Student: The target is an anti-sigma factor antagonist from Pseudonocardiaceae: MAEPMGQPSPILDINVTRTGDVLAVAVTGELDIDTVPEVRAAISSGLSDPTSALVLDLSEIGFFSSAGLSLLLETRGRVGTLAIVATQRAVLRPIQLTSIAPLLNVFGSVDGALASIPSVQGAGQPK

The starting binder is an antibody Fv: VH: QVQLVQSGAEVKKPGASVKVSCKAFGYTFTNNDIHWVRQAPGQGLEWVGWINPNSGESNYAQKFQGRVTMTRDTSISTAYMELSRLRSDDTAVYYCARENYDTGAWDIWGQGTMVTVSS VL: DIQMTQSPSSVSASVGDRVTIACRASESILKLLNWYQQRPGKAPQLLIYAASNLQSGVPSRFSGSGSGTDFTLTINSLQPEDFATYYCQQVLSDKSTFGGGTKLEIK

Structure prediction before any mutation:
Amino acid sequence: MAEPMGQPSPILDINVTRTGDVLAVAVTGELDIDTVPEVRAAISSGLSDPTSALVLDLSEIGFFSSAGLSLLLETRGRVGTLAIVATQRAVLRPIQLTSIAPLLNVFGSVDGALASIPSVQGAGQPK
Amino acid sequence: QVQLVQSGAEVKKPGASVKVSCKAFGYTFTNNDIHWVRQAPGQGLEWVGWINPNSGESNYAQKFQGRVTMTRDTSISTAYMELSRLRSDDTAVYYCARENYDTGAWDIWGQGTMVTVSS
Amino acid sequence: DIQMTQSPSSVSASVGDRVTIACRASESILKLLNWYQQRPGKAPQLLIYAASNLQSGVPSRFSGSGSGTDFTLTINSLQPEDFATYYCQQVLSDKSTFGGGTKLEIK
Repeated sequence: MAEPMGQPSPILDINVTRTGDVLAVAVTGELDIDTVPEVRAAISSGLSDPTSALVLDLSEIGFFSSAGLSLLLETRGRVGTLAIVATQRAVLRPIQLTSIAPLLNVFGSVDGALASIPSVQGAGQPK
Repeated sequence: QVQLVQSGAEVKKPGASVKVSCKAFGYTFTNNDIHWVRQAPGQGLEWVGWINPNSGESNYAQKFQGRVTMTRDTSISTAYMELSRLRSDDTAVYYCARENYDTGAWDIWGQGTMVTVSS
Repeated sequence: DIQMTQSPSSVSASVGDRVTIACRASESILKLLNWYQQRPGKAPQLLIYAASNLQSGVPSRFSGSGSGTDFTLTINSLQPEDFATYYCQQVLSDKSTFGGGTKLEIK
């Protein structure tokens, strides 16, 4: 009898949350030509409500292809503010090598990304 | 001069392990990833893996998973590749190469280390 | 993973000829393609990075073009020292891959 391999998660997992007009999408797994359409669909569904900023958390992505880069650039054009969370070489390296880093707001943590968004910052901190 | 200098040729029997070194000169060793590539006689270039000398993070081609380990010693600016459970089809010249982080170009290569696996 | 297909596998040419070598990626690699020259018994040497940028010290008779999936290396007016093997390489993925090589031989 074959034993289970201990496979804890699917190759793609998407978690969508919303706080006010800030949409947060966290993606686990691989971003390539086969998986990007599902992520795009999740973003599109979330954007059906008024959205001023999107936090796209890619910190759990293990593979990132040109389809992933295209998703970032197209998504940037769909919201007022796009904040990207990425810490790993698989994601950071393609962004650096294609010279699109100046077009993107890349952060090392979700907390850092959220702090950069004025509506979240203003809503959470009285002056 | 910027260069990578590799250890000398090795002759091994099947089932043994080999550890090849790659010493960096003329630049800050921890600034650039080191890749390992092999070339069997008369064949093309085959990527083995990379190591980040600063963090020690590495990644390997699937065919070498479980048989290759890449390490480094930052105090002597040296990267290592160890390949275990050697087979005759591991006979190849093994190269290390530096990746320029900004361009992705591998602008500096070691001279190569011939590893021969025979009985 | 991203597969790189190089053609032709060999080409015979004469000094002074123009030679074009093709490289195709299994998916878009944007412009993140390098070209290397390898002489027998020597390590590969970088010729071109990011599809079209000539590495310092490389003669201007070498040029590269392409983006996406289709790339070419062109050598104008071949010299005797250009008879070698040429490899393309994608560097979009951290798991880099090479084309199979093109051996350029004297006719």

Where do they meet?

Tutor: The site includes the target's loop residues Phe63 and Ser65, and helical residues that are basic (Arg89, Arg93), polar (Ser66, Gln96, Thr98) or nonpolar (Pro94, Leu97). Binder residues carry H: or L: for the heavy or light chain, target residues have no prefix, and numbering runs sequentially along each chain. Every structure and outcome here is a computed prediction, with nothing measured in a lab.

Student: What does L:Leu92→Pro do in CDR-L3?

Tutor: It ranks about level with the start, which remains the reference, meaning the best design so far. Leucine rests against Ser65 and Ser66 and makes a backbone hydrogen bond to Arg93. Proline touches Pro94 instead, while H:Asn100 gains a backbone hydrogen bond to Arg93 and L:Ile2 meets Phe63. These exchanges seem to cancel.

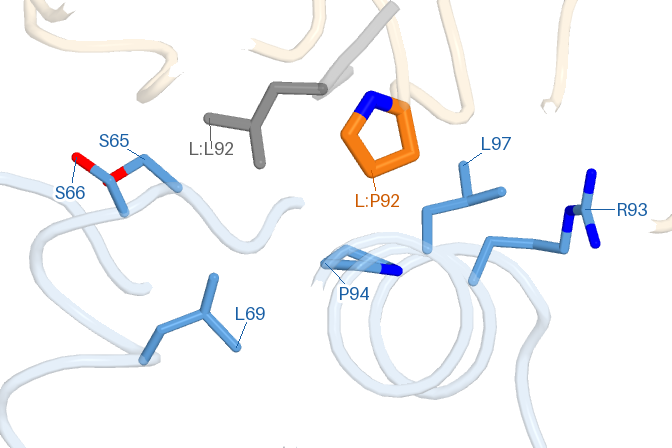
L:Leu92→Pro near Ser65, Ser66, Arg93 and Pro94, with the old side chain gray, the new one orange and target residues blue. Dashes in these pictures mark polar contacts in a single prediction; the text counts only contacts that most of the models share.

Student: And H:Glu99→Tyr, in CDR-H3?

Tutor: That is a large predicted loss. Glutamate forms salt bridges with Arg89 and Arg93, whereas the tyrosine variant cannot be placed reliably on the target. A bulky, neutral ring is probably a poor substitute for a negative charge beside these arginines.

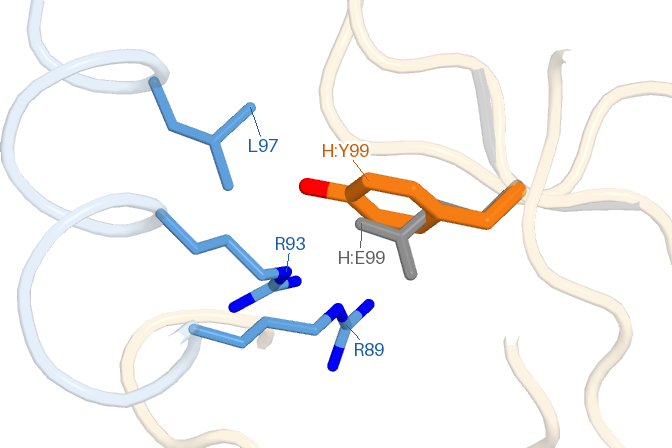
H:Glu99→Tyr laid onto the reference's pose, with Arg89, Arg93 and Leu97.

Student: How does H:Trp50→Glu fare in CDR-H2?

Tutor: It ranks lower. Tryptophan lies against Arg89, and with glutamate the arrangement becomes uncertain. Arginine can pair with acids or lie along aromatic rings, and this position appears to suit the ring.

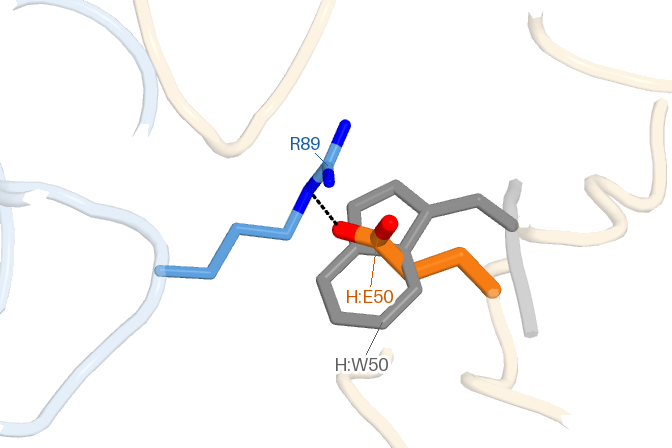
H:Trp50→Glu beside Arg89.

Student: What about H:Asp102→Val in CDR-H3?

Tutor: It underperforms in silico. Aspartate hydrogen-bonds to Gln96, which valine's side chain cannot do. That may account for the loss, though the variant gives no dependable structure to check.

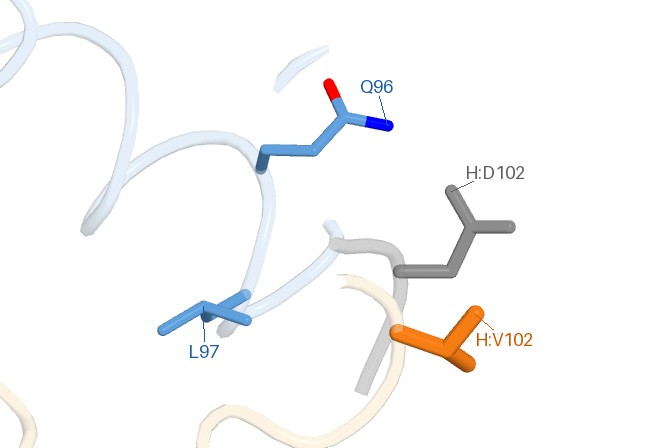
H:Asp102→Val with Gln96 and Leu97.

Student: In the same loop, what comes of H:Gly104→Trp?

Tutor: A predicted loss. Glycine only grazes Leu97, and the tryptophan variant has no clear placement. There may be too little room for a ring, or the loop may need glycine's flexibility.

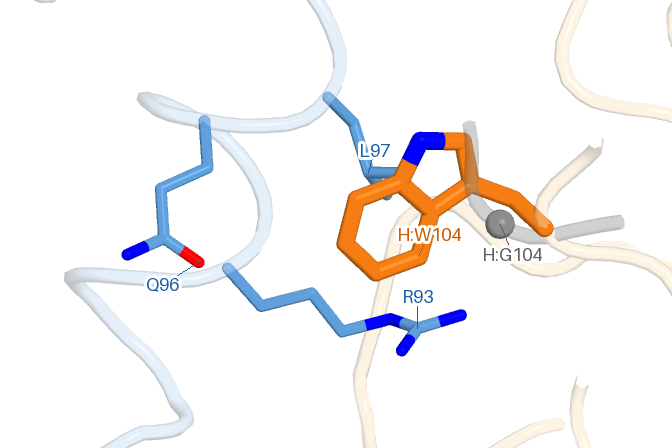
H:Gly104→Trp with Arg93, Gln96 and Leu97.

Student: How does L:Ser28→Tyr compare, in CDR-L1?

Tutor: The rank is essentially unchanged, so serine stays. Either residue hydrogen-bonds to Ser66 through the backbone, which may be why the side chain matters little. The H:Asn100 backbone bond to Arg93 appears again, without evident benefit.

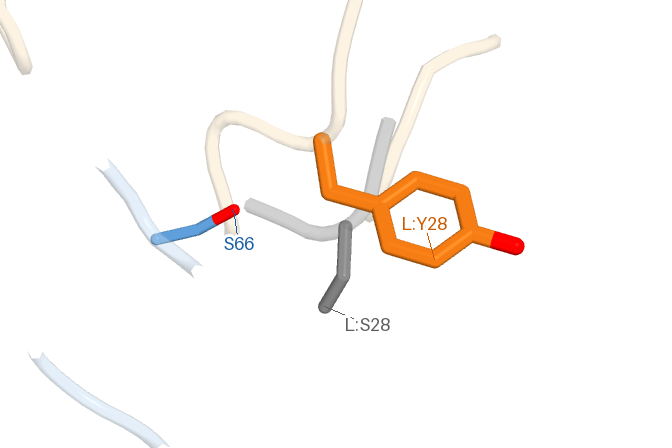
L:Ser28→Tyr beside Ser66.

Student: What happens with L:Leu92→Glu?

Tutor: It ranks far lower. Leucine's contacts with Ser65, Ser66 and Arg93 give way to an unresolved interface. Since proline is tolerated, the likely problem is burying a charge in a spot that prefers nonpolar groups, even with Arg93 nearby.

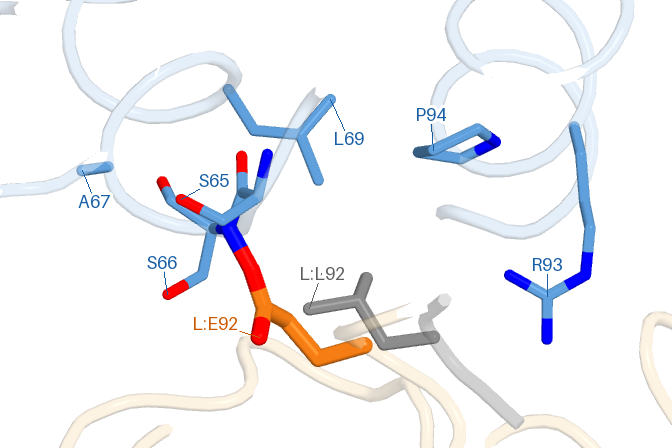
L:Leu92→Glu among Ser65, Ser66, Leu69, Arg93 and Pro94.

Student: And H:Asp33→Leu, in CDR-H1?

Tutor: This underperforms the reference in silico. Aspartate sits against Arg89 and forms a salt bridge with it, while leucine's contacts cannot be assigned with confidence. Losing the charge pairing is the plausible cause.

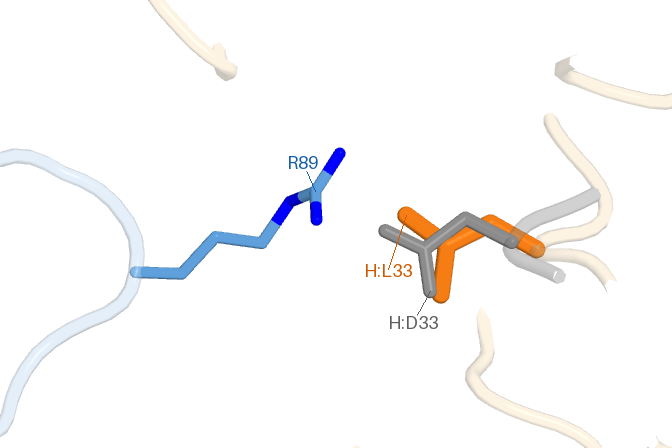
H:Asp33→Leu beside Arg89.

Student: L:Glu27→Arg reverses a charge in CDR-L1. What follows?

Tutor: Roughly a tie, so the edit is not kept. Glutamate just brushes Ser65 and Ser66, while arginine forms a salt bridge with the target's Asp32 and leans on Phe63. L:Asp94 gains a salt bridge to Arg89, and H:Asn100 its backbone bond to Arg93. However, L:Ser28 and L:Leu92 let go of Ser66, and L:Leu30 of Thr98, apparently offsetting those gains.

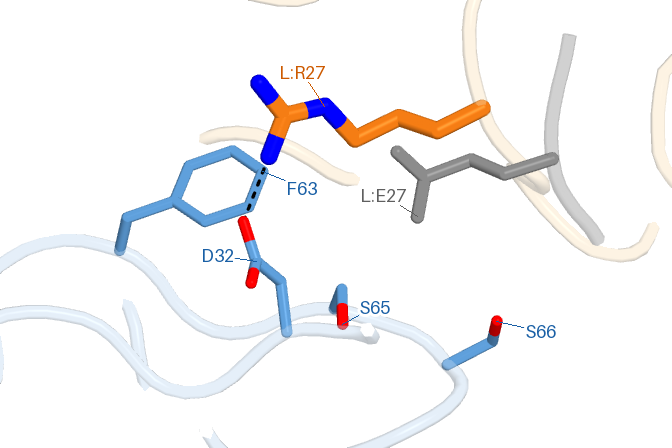
L:Glu27→Arg with Asp32, Phe63, Ser65 and Ser66.

Student: What does H:Gly104→Phe give?

Tutor: It ranks lower. Glycine's faint touch on Leu97 is replaced by no trustworthy arrangement. Phenylalanine and tryptophan together suggest that this position disfavors bulk, though crowding and backbone strain remain hard to separate.

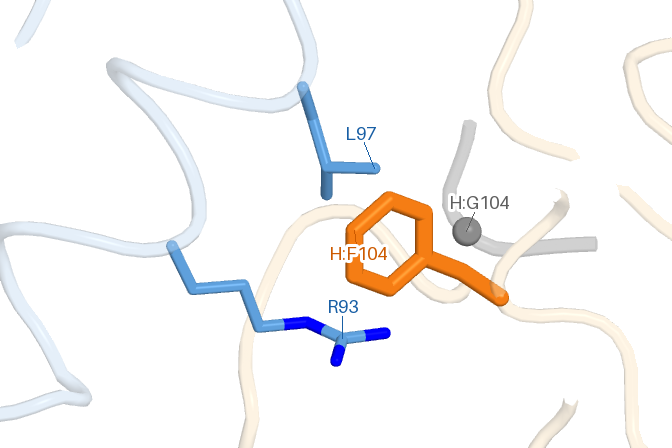
H:Gly104→Phe with Arg93 and Leu97.

Student: How about L:Leu32→Lys in CDR-L1?

Tutor: The predicted loss is large. Leucine makes a hydrophobic contact with the target's Leu97, and the lysine variant finds no convincing fit. A positive charge probably suits neither that nonpolar partner nor a site already bearing arginines.

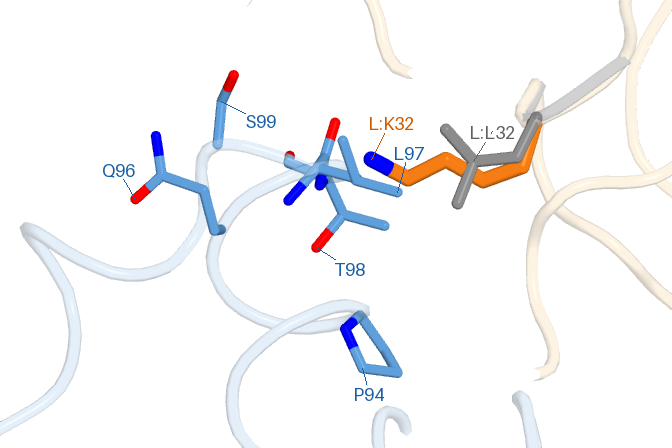
L:Leu32→Lys laid onto the reference's pose, with Pro94, Gln96, Leu97 and Thr98.

Student: And L:Ser93→Ala, in CDR-L3?

Tutor: It ranks higher and replaces the start as the reference. Alanine lies against Phe63 as serine does, and neighboring L:Asp94 gains a salt bridge with Arg89. Removing the hydroxyl may make a better match for the aromatic ring and help the loop settle.

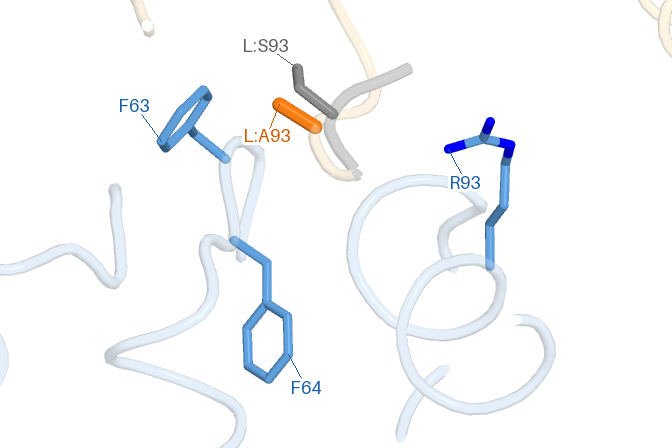
L:Ser93→Ala with Phe63, Phe64 and Arg93.

Student: With L:Ala93 in place, what does L:Leu92→Phe do?

Tutor: It outperforms the reference in silico and is carried forward. In this background leucine touches Ser65, Ser66 and Pro94. Phenylalanine keeps those and reaches Phe64 and Leu69, suggesting that the larger nonpolar group fills the space better. Backbone hydrogen bonds to Arg93 shift from this residue and L:Val91 to H:Asn100 and H:Tyr101, and H:Tyr101 also gains a hydrogen bond to Gln96.

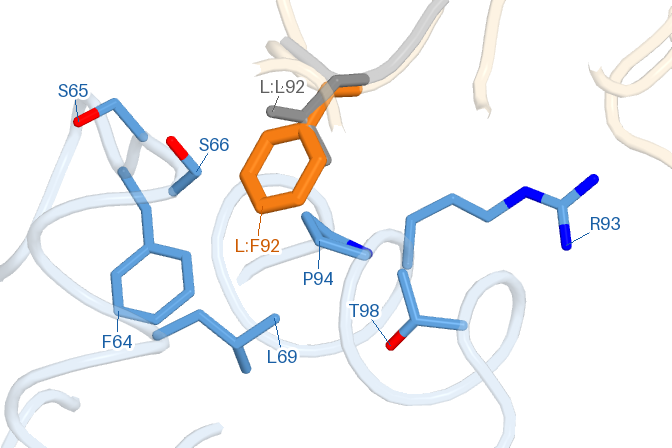
L:Leu92→Phe among Phe64, Ser65, Ser66, Leu69 and Pro94.

Student: What is the effect of adding H:Trp106→Phe in CDR-H3?

Tutor: A predicted gain, making this the reference. Neither ring has a lasting contact with the target. Elsewhere, L:Glu27 loses a hydrogen bond to Ser65, L:Leu30 leaves Thr98 and L:Ala93 leaves Phe63. The contacts do not explain this trial's result.

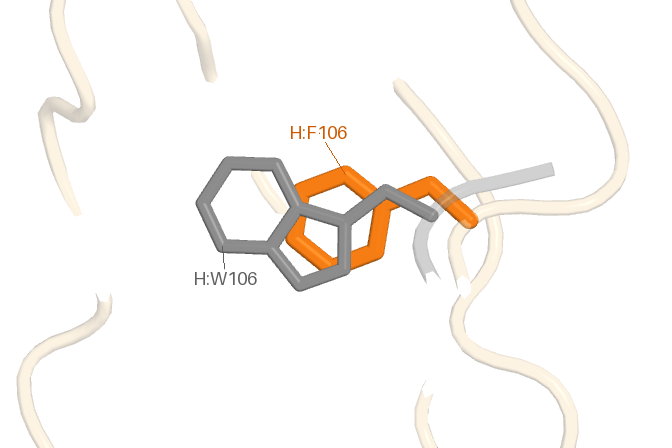
H:Trp106→Phe, with no target residue close enough to be drawn.

Student: Which design is best overall?

Tutor: The one combining L:Ser93→Ala, L:Leu92→Phe and H:Trp106→Phe. It ranks far higher than the start, and its predicted interface is moderately confident. Its sequence is: VH: QVQLVQSGAEVKKPGASVKVSCKAFGYTFTNNDIHWVRQAPGQGLEWVGWINPNSGESNYAQKFQGRVTMTRDTSISTAYMELSRLRSDDTAVYYCARENYDTGAFDIWGQGTMVTVSS VL: DIQMTQSPSSVSASVGDRVTIACRASESILKLLNWYQQRPGKAPQLLIYAASNLQSGVPSRFSGSGSGTDFTLTINSLQPEDFATYYCQQVFADKSTFGGGTKLEIK

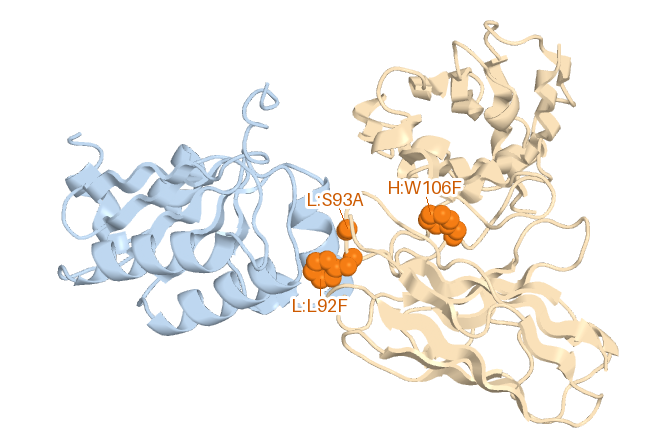
The whole final complex, with the target pale blue, the binder pale orange and side chains that differ from the start as orange spheres.

Student: So what does this target want from a binder?

Tutor: The predictions favor well-placed acids around its arginines: H:Asp33 and L:Asp94 at Arg89, and H:Glu99 at both Arg89 and Arg93. They also favor aromatic H:Trp50 against Arg89, backbone hydrogen bonds from CDR-H3 to Arg93, and polar groups near Gln96, as on H:Tyr101 and H:Asp102.

On the light chain they favor nonpolar side chains: L:Leu32 against Leu97 and Thr98, a large L:Phe92 reaching Leu69 and Pro94, and a small L:Ala93 beside it. H:Phe106 is preferred to tryptophan for reasons that remain unclear.

They argue against removing the acids at H:Asp33, H:Glu99 or H:Asp102, and against large rings in place of H:Gly104. They also disfavor glutamate in place of H:Trp50 or at the L:Phe92 position, and lysine in place of L:Leu32. Even beside an arginine, an acid is not always predicted to do better than nonpolar packing.